# Nanobody design against an archaeal DUF5678 domain-containing protein

Target sequence: MVEQMPMNNEEVKESQDDIKNDQWLKENYIDLITDYPNQWIAVLQQKVIATSISKGQVEKEAKEIAGEKQFSLYFIEPSDIMP

Starting nanobody, numbered sequentially rather than by an antibody scheme: DVQLVESGGGLVQPGGSLRLSCAASGDVSSIKIEGWYRQAPGKQRELVATITSSGKIIYADSVKGRFTISRDNAKNTVYLQMNSLRPEDTAVYYCNALVRDDSDDIFDYWGQGTLVTVSS

Modelled complex:
């Protein structure tokens, strides 16, 4: 029921960044579960910019880097290995 | 703009060591993350190690305990000390700087890459 909502340029840009980060995550999933198992990662423009077992800590560290830019948060769970 | 100049790559036997250097110049005060990525043939470029302007460090798990990233702020240089090298560490290693400017725009700057070959 949100198909008719207006979007501004900022919202459109953030949606495209989230889509690109999600696609990047899928393409790199094996490497990510190898390198960051059981951790939160923050992703900005398809690059890992912070990792932590604590969601709050990873958010804090990522905000220091990204400023006002949006970033994506993922929890890397090795049990989600295969497509 | 930021310019990155890499050095230190080469051929080394398994178990050996190399030290990579990345000297940054230009608008270095805007760098938020600096570090190393690598790309082996047929694979995507992957993070090896990064260090933030506040000193926070990320390592890929495959290099933890063997590689050490450090920064000399007086020289604006980031180092990657690579010990106990293995054939699977063979790759082109790229220096990278992530910059956030006064307008909060995010830019990547990359070096040209330096080849590390680990082979008997």
């Amino acid at each position: 029921m949100v198909e008719q909502m207006p979007m501004n340029n900022e919202e459109v840009k953030e949606s495209q960044d989230d889509i690109k980060n999600d696609q990047w995550l899928k393409e790199n999933y094996i490497d990510l579960i190898t390198d960051y198992p059981n951790q939160w990662i923050a992703v900005l423009q398809q690059k890992v910019i912070a990792t932590s077992i604590s969601k709050g800590q990873v958010e804090k560290e990522a905000k220091e880097i990204a400023g006002e830019k949006q970033f994506s948060l993922y929890f890397i769970e090795p049990s989600d290995i295969m497509p | 703009d930021v310019q990155l100049v890499e050095s230190g790559g080469g051929l080394v036997q398994p178990g050996g060591s190399l030290r990579l250097s990345c000297a940054a110049s230009g608008d270095v005060s805007s760098i938020k993350i600096e570090g190393w990525y690598r790309q082996a043939p047929g694979k995507q470029r992957e993070l090896v190690a990064t260090i933030t302007s506040s000193g926070k460090i990320i390592y890929a798990d495959s290099v933890k305990g063997r590689f050490t990233i450090s920064r000399d702020n007086a020289k604006n240089t980031v180092y990657l000390q690579m010990n106990s090298l293995r054939p699977e560490d063979t790759a082109v290693y790229y220096c990278n700087a992530l910059v956030r400017d006064d307008s909060d725009d995010i830019f990547d700057y990359w070096g040209q890459g330096t080849l590390v070959t680990v082979s008997s």

All structures and changes in binding described here are computed predictions, not laboratory measurements.

## 1. R100H

Replacing R100 in the binder's CDR3 with histidine gives a far poorer predicted binder than the starting design. The arginine hydrogen-bonds to the backbone of target E64 and I65 and rests against A66 and G67, where a helix ends. The candidate cannot be placed reliably, but histidine probably lacks the reach and hydrogen-bond donors to serve that backbone. The starting design remains the parent sequence.

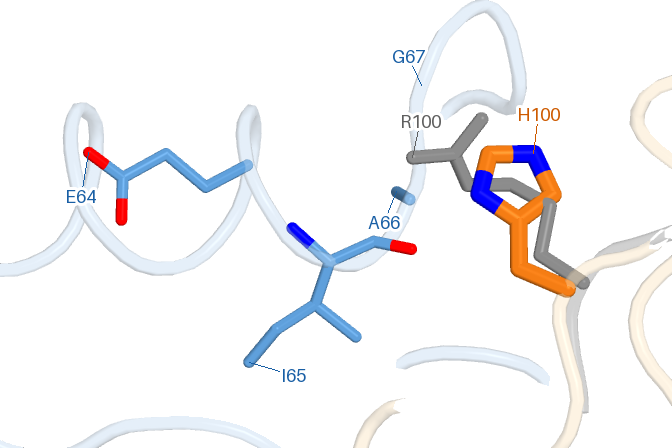
R100H beside target E64, I65, A66 and G67, with the old side chain gray, the new one orange and target residues blue. Here and below, any dashes link polar atoms that lie close in one sampled model; the discussion ignores those that don't recur across predictions.

## 2. D105P

With D105P in CDR3, the candidate is a poorer predicted binder and is dropped. The aspartate forms a salt bridge with target K69. Proline has no charge and restricts the loop's backbone, and either could matter, although the modelled complex is too uncertain to tell.

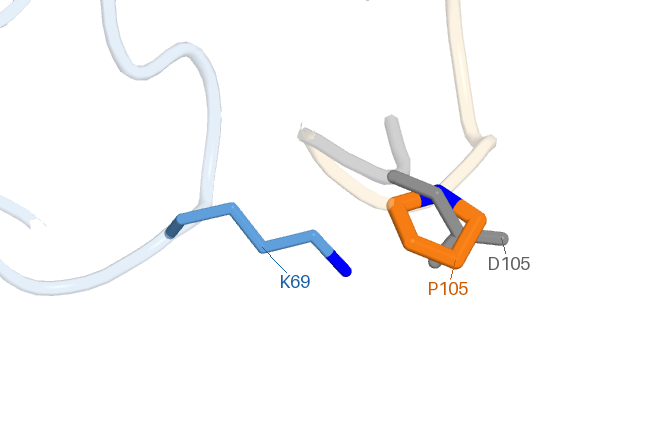
D105P near target K69.

## 3. D108W

The CDR3 replacement D108W yields a poorer predicted binder, so the parent sequence stands. Binder D108 lies against K47, on a target strand. No dependable arrangement emerges for the tryptophan variant, but removing a negative charge beside a lysine is a plausible cost.

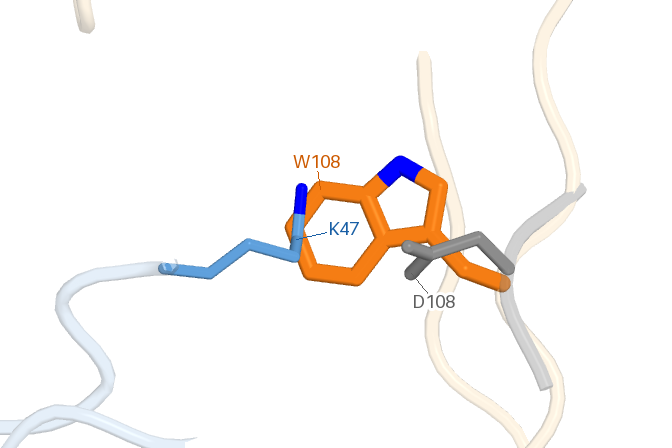
D108W near target K47, with the variant overlaid on the parent's pose.

## 4. D108G

D108G makes a far poorer predicted binder and is discarded. Glycine leaves neither charge nor side chain to meet target K47, and the binder's position is again unresolved. Since both large and small replacements lose ground, the missing carboxylate is a likelier common cause than size.

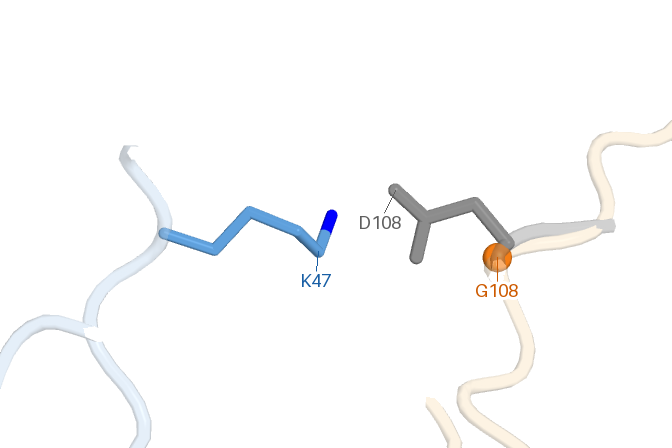
D108G near target K47, with the variant overlaid on the parent's pose.

## 5. N96D

The candidate carrying N96D in CDR3 is a better predicted binder and becomes the parent sequence. The asparagine's hydrogen bond to target K47 turns into a salt bridge. Binder D108 now also pairs with that lysine, and framework Y37 settles against it. Aspartate has nearly the same shape as asparagine, so it probably adds electrostatic attraction without disturbing the fit.

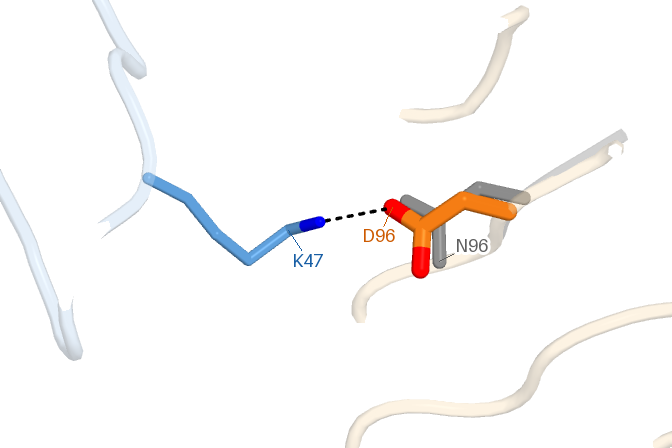
N96D beside target K47.

## 6. I33L

I33L, in CDR1, gives an about equally good predicted binder and is not carried forward. Both side chains sit against target I49 and I65. This hydrophobic patch seems to accept either branching pattern in a nonpolar residue of this size.

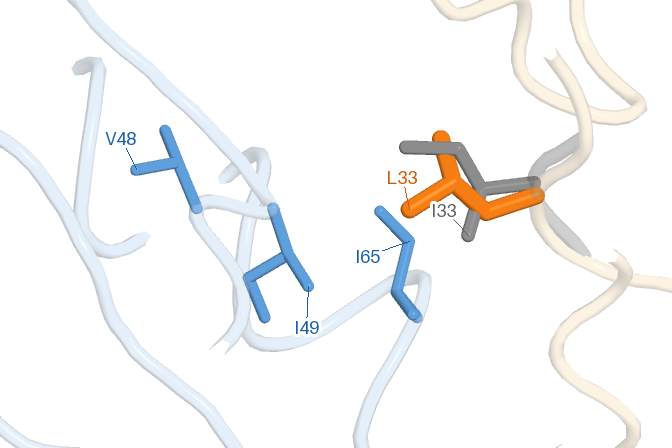
I33L with target V48, I49 and I65.

## 7. T52S, D104N and D105E

Together, T52S in CDR2 and D104N and D105E in CDR3 produce a better predicted binder, and all three enter the parent sequence. Binder T52 lies against target I65, whereas serine only grazes it. Binder D104 hydrogen-bonds to the backbone of target E68 but sits near that residue's like charge; the neutral asparagine just brushes E68 and K69. The longer E105 keeps the salt bridge to target K69 and adds another to K13, though it also approaches the acidic E10. Binder Y37 loses its hold on target K47.

Less repulsion at position 104 and more reach at 105 could each outweigh the lost contacts, but no replacement can be credited separately.

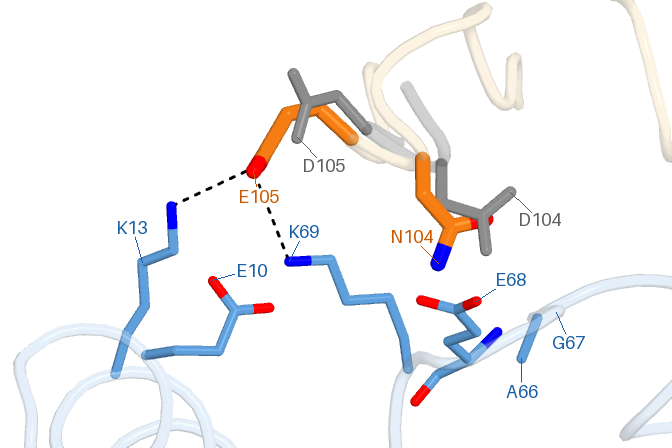
D104N and D105E with target E10, K13, E68 and K69 among the residues drawn.

## 8. R100W

Tryptophan in place of binder R100 results in a far poorer predicted binder, which is set aside. The ring lies against target L44, I65, A66 and K69 and hydrogen-bonds to the backbone of A66, but the bonds to the E64 and I65 backbone disappear. Despite some new packing by binder S52 and I58, E105 loses its salt bridge to target K69, K32 leaves target I65, and D102 nears the like-charged target E68. As with histidine, a ring appears unable to replace arginine's particular hydrogen bonding.

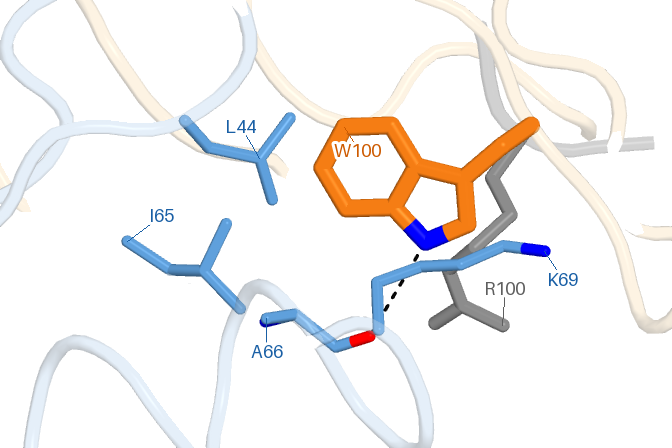
R100W with target L44, I65, A66 and K69, the parent overlaid on the new pose.

## 9. D96N

Reverting position 96 with D96N gives a far poorer predicted binder, so the aspartate stays. The salt bridge to target K47 falls back to a hydrogen bond, and binder E105 moves away from target E10. Tested alone in both directions, this exchange suggests that the charge itself is what counts.

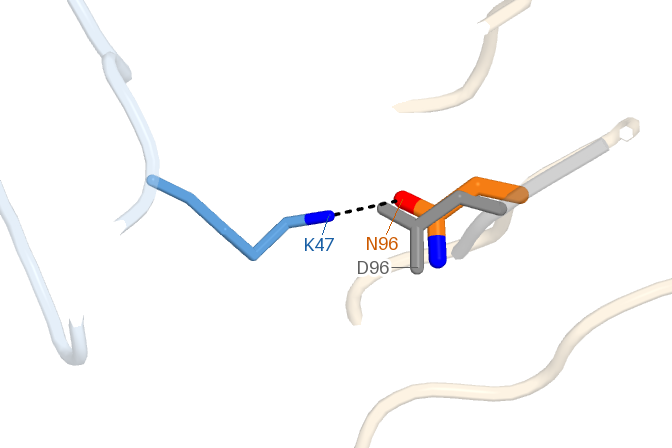
D96N beside target K47.

## 10. K32L

The CDR1 candidate K32L is a far poorer predicted binder and is not kept. Leucine touches target I65 just as lysine does, so that contact does not explain the result. Nearby, however, binder I33 comes off I65, while R100 loses its packing on target A66 and trades its backbone hydrogen bond at E64 for one at A66. The lysine may help keep these neighbors in position.

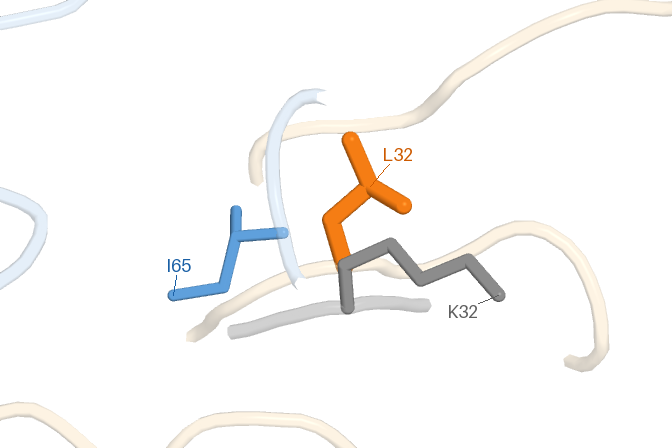
K32L beside target I65.

## 11. D108G

Applied to the current parent sequence, D108G again makes a far poorer predicted binder and is rejected. Here binder D108 both lies against target K47 and forms a salt bridge with it. The glycine variant has no trustworthy docked structure, which suggests that binder D96 cannot make up for the loss.

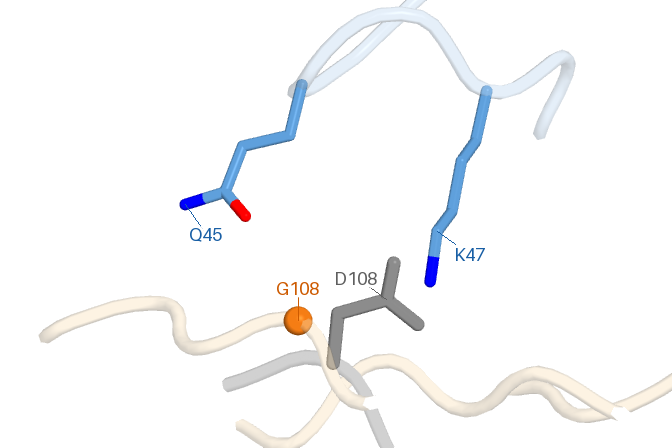
D108G near target Q45 and K47.

## 12. K32Y, S54V and N104R

A candidate combining K32Y in CDR1, S54V in CDR2 and N104R in CDR3 is a far poorer predicted binder, and none of these is retained. In the parent sequence, K32 rests on target I65, S54 skims target E64, and N104 lightly meets target E68 and K69. The new contacts cannot be read with confidence. Losing K32 is a suspect, given the leucine result, but the other replacements could contribute.

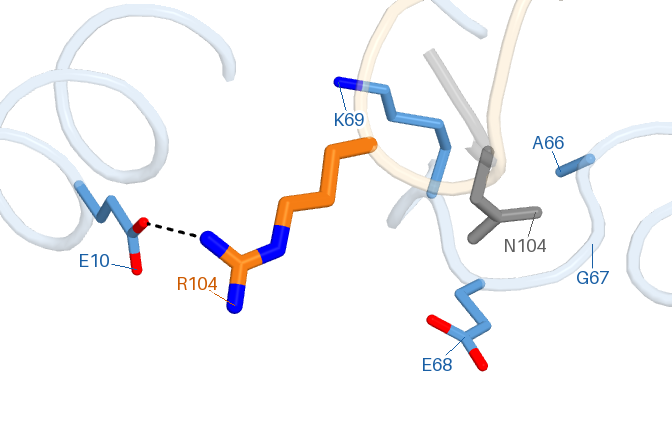
N104R with target E10, E68 and K69 among the residues drawn.

## 13. D108A

With D108A, the design is a far poorer predicted binder, leaving the parent sequence unchanged. Alanine cannot preserve the salt bridge to target K47, and the complex is poorly defined. Because alanine is less flexible than glycine, extra loop flexibility is unlikely to be the whole explanation at this position; the lost acid fits every replacement tried.

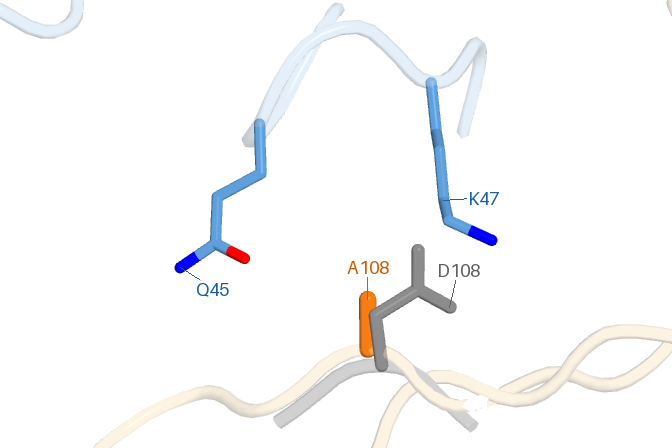
D108A near target Q45 and K47.

## 14. Y59W

Y59W in CDR2 gives a better predicted binder and is adopted into the parent sequence. Both rings make only marginal contact with target Y36, so direct contact does not account for the gain. Around them, binder I58 picks up target V48 and binder D61 picks up target T34. Binder E46 moves away from the like-charged target D35, while binder A60 and S62 lose their contacts with D35. The larger ring may act indirectly, adjusting how this edge of the nanobody sits.

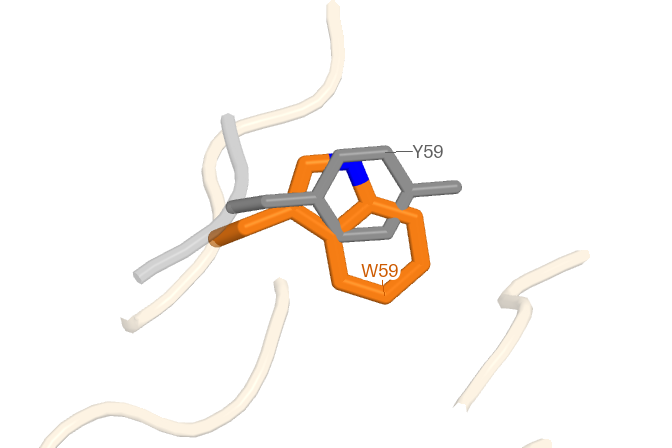
Y59W, with no target residue close enough to be drawn.

## 15. L98I

L98I in CDR3 leaves the candidate neither a clearly better nor a clearly poorer predicted binder, and leucine stays. Leucine only grazes target L44, Q45, I49 and I65, and isoleucine is similarly loose against K47, I49 and I65. Binder D108 loses its packing against target K47. With such light contacts at position 98, a change of branching apparently matters little.

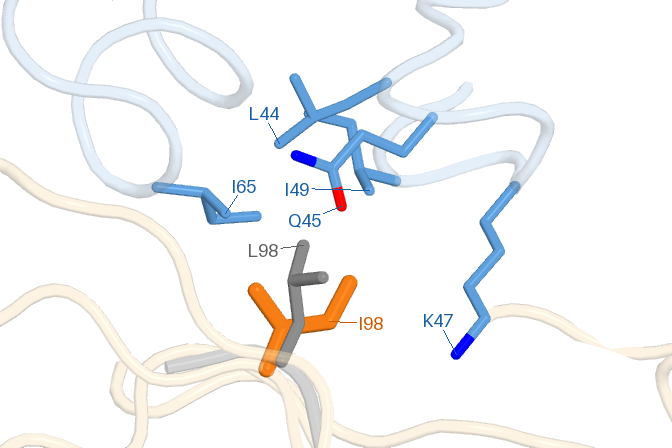
L98I with target L44, Q45, K47, I49 and I65.

## 16. I58K

Changing I58 in CDR2 to lysine produces a far poorer predicted binder, which goes no further. The isoleucine nestles against target Y36 and the strand residues V48, I49 and A50. Where the lysine variant would sit is unclear, but this largely hydrophobic surface probably suits a nonpolar side chain much better than a charged one.

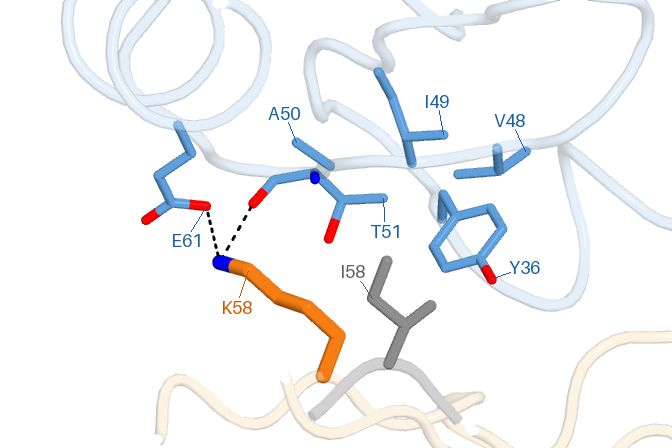
I58K with target Y36, V48, I49, A50, T51 and E61.

## 17. I106W

The I106W candidate, altered in CDR3, is a far poorer predicted binder and does not displace the parent sequence. Isoleucine contacts target L44, Q45 and K69. Tryptophan keeps these and extends to I65 and A66, but binder R100 loses its hydrogen bonds to the target E64 and I65 backbone, and binder K32 comes off I65. The ring seems to crowd out interactions worth more than the packing it adds.

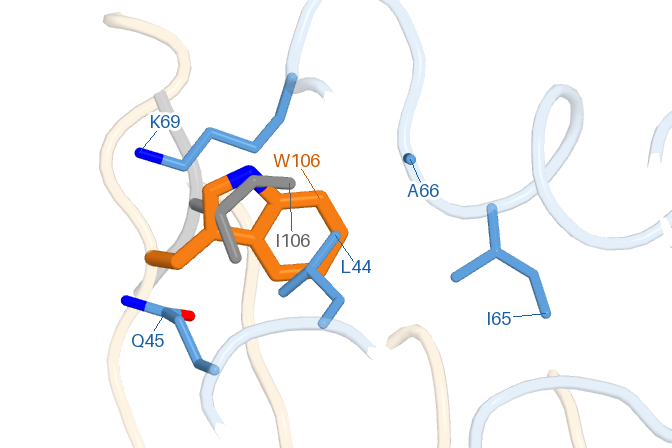
I106W with target L44, Q45, I65, A66 and K69.

## 18. K56S, I58T and D96N

K56S and I58T in CDR2, combined with D96N in CDR3, give a far poorer predicted binder, and all are discarded. At binder position 56, packing and a salt bridge with target E61 shrink to a hydrogen bond. Binder T58 meets target T51 in place of the Y36, V48, I49 and A50 patch, and N96 has no stable target partner. Binder D61 also loses target T34 and D35. D96N is very costly by itself in an earlier parent, so the share of the CDR2 replacements is unknown.

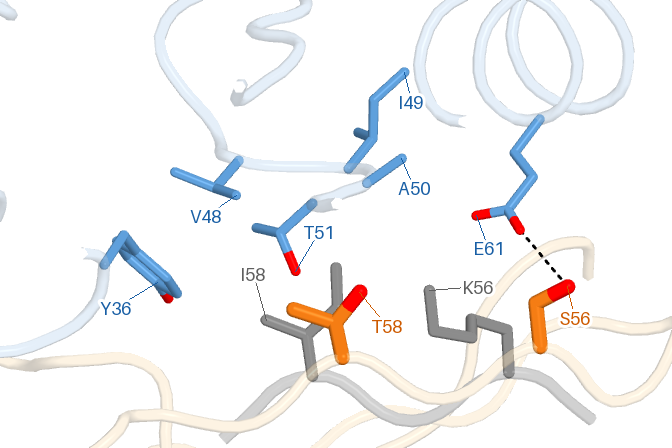
I58T and K56S with target Y36, V48, I49, A50, T51 and E61.

## 19. I33N, R100T and D108S

With I33N in CDR1 and R100T and D108S in CDR3, the candidate is a far poorer predicted binder, and the parent sequence is retained. The original residues supply hydrophobic contact with target I49 and I65, hydrogen bonds to the target E64 and I65 backbone, and a salt bridge to target K47, respectively. Short, neutral polar side chains seem ill suited to each role, but no reliable complex is obtained and their effects cannot be separated.

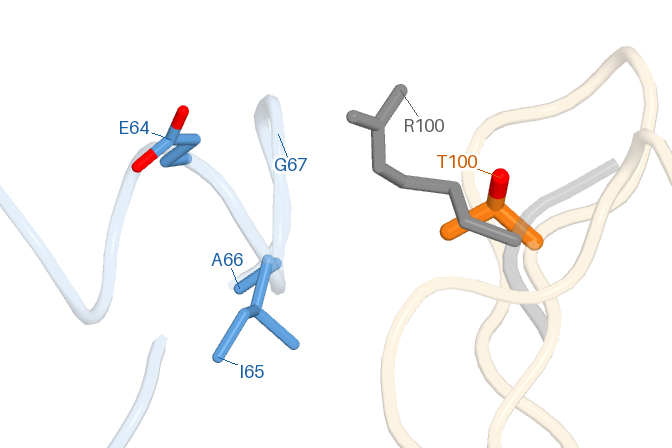
R100T near target E64, I65, A66 and G67, with the variant overlaid on the parent's pose.

## Resulting design

The best design is candidate 14, which carries T52S, Y59W, N96D, D104N and D105E. It is a far better predicted binder than the starting nanobody, and its modelled interface is moderately confident.

Final sequence: DVQLVESGGGLVQPGGSLRLSCAASGDVSSIKIEGWYRQAPGKQRELVATISSSGKIIWADSVKGRFTISRDNAKNTVYLQMNSLRPEDTAVYYCDALVRDDSNEIFDYWGQGTLVTVSS

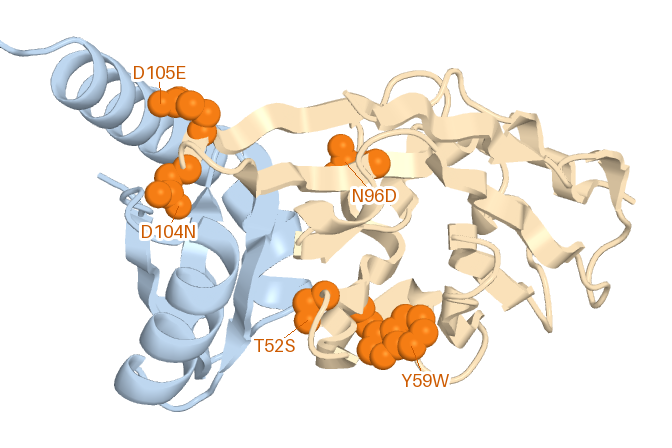
The whole final complex, with the target pale blue, the binder pale orange and side chains that differ from the start as orange spheres.

## What this target wants from a binder

The predictions favor surrounding target K47 with acidic side chains at binder positions 96 and 108, with framework Y37 and W110 lying against the lysine. They also favor arginine at 100, bonded to the backbone of target E64 and I65. An acid at 105 pairs with target K69, and binder K56 pairs with target E61, though K56 is never tested alone.

The hydrophobic surfaces appear to want medium-sized aliphatic residues: isoleucine or leucine at binder position 33 against target I49 and I65, isoleucine at 58 against Y36 and the V48 to A50 strand, and isoleucine at 106 against L44 and Q45. Lysine at 32 and tryptophan at 59 are also favored, possibly for how they position their neighbors.

The predictions argue against neutralizing 96 or 108, proline at 105, lysine at 58, and rings at 100 or 106. Extra contact is not expected to help when it displaces the salt bridges and backbone hydrogen bonds already in place.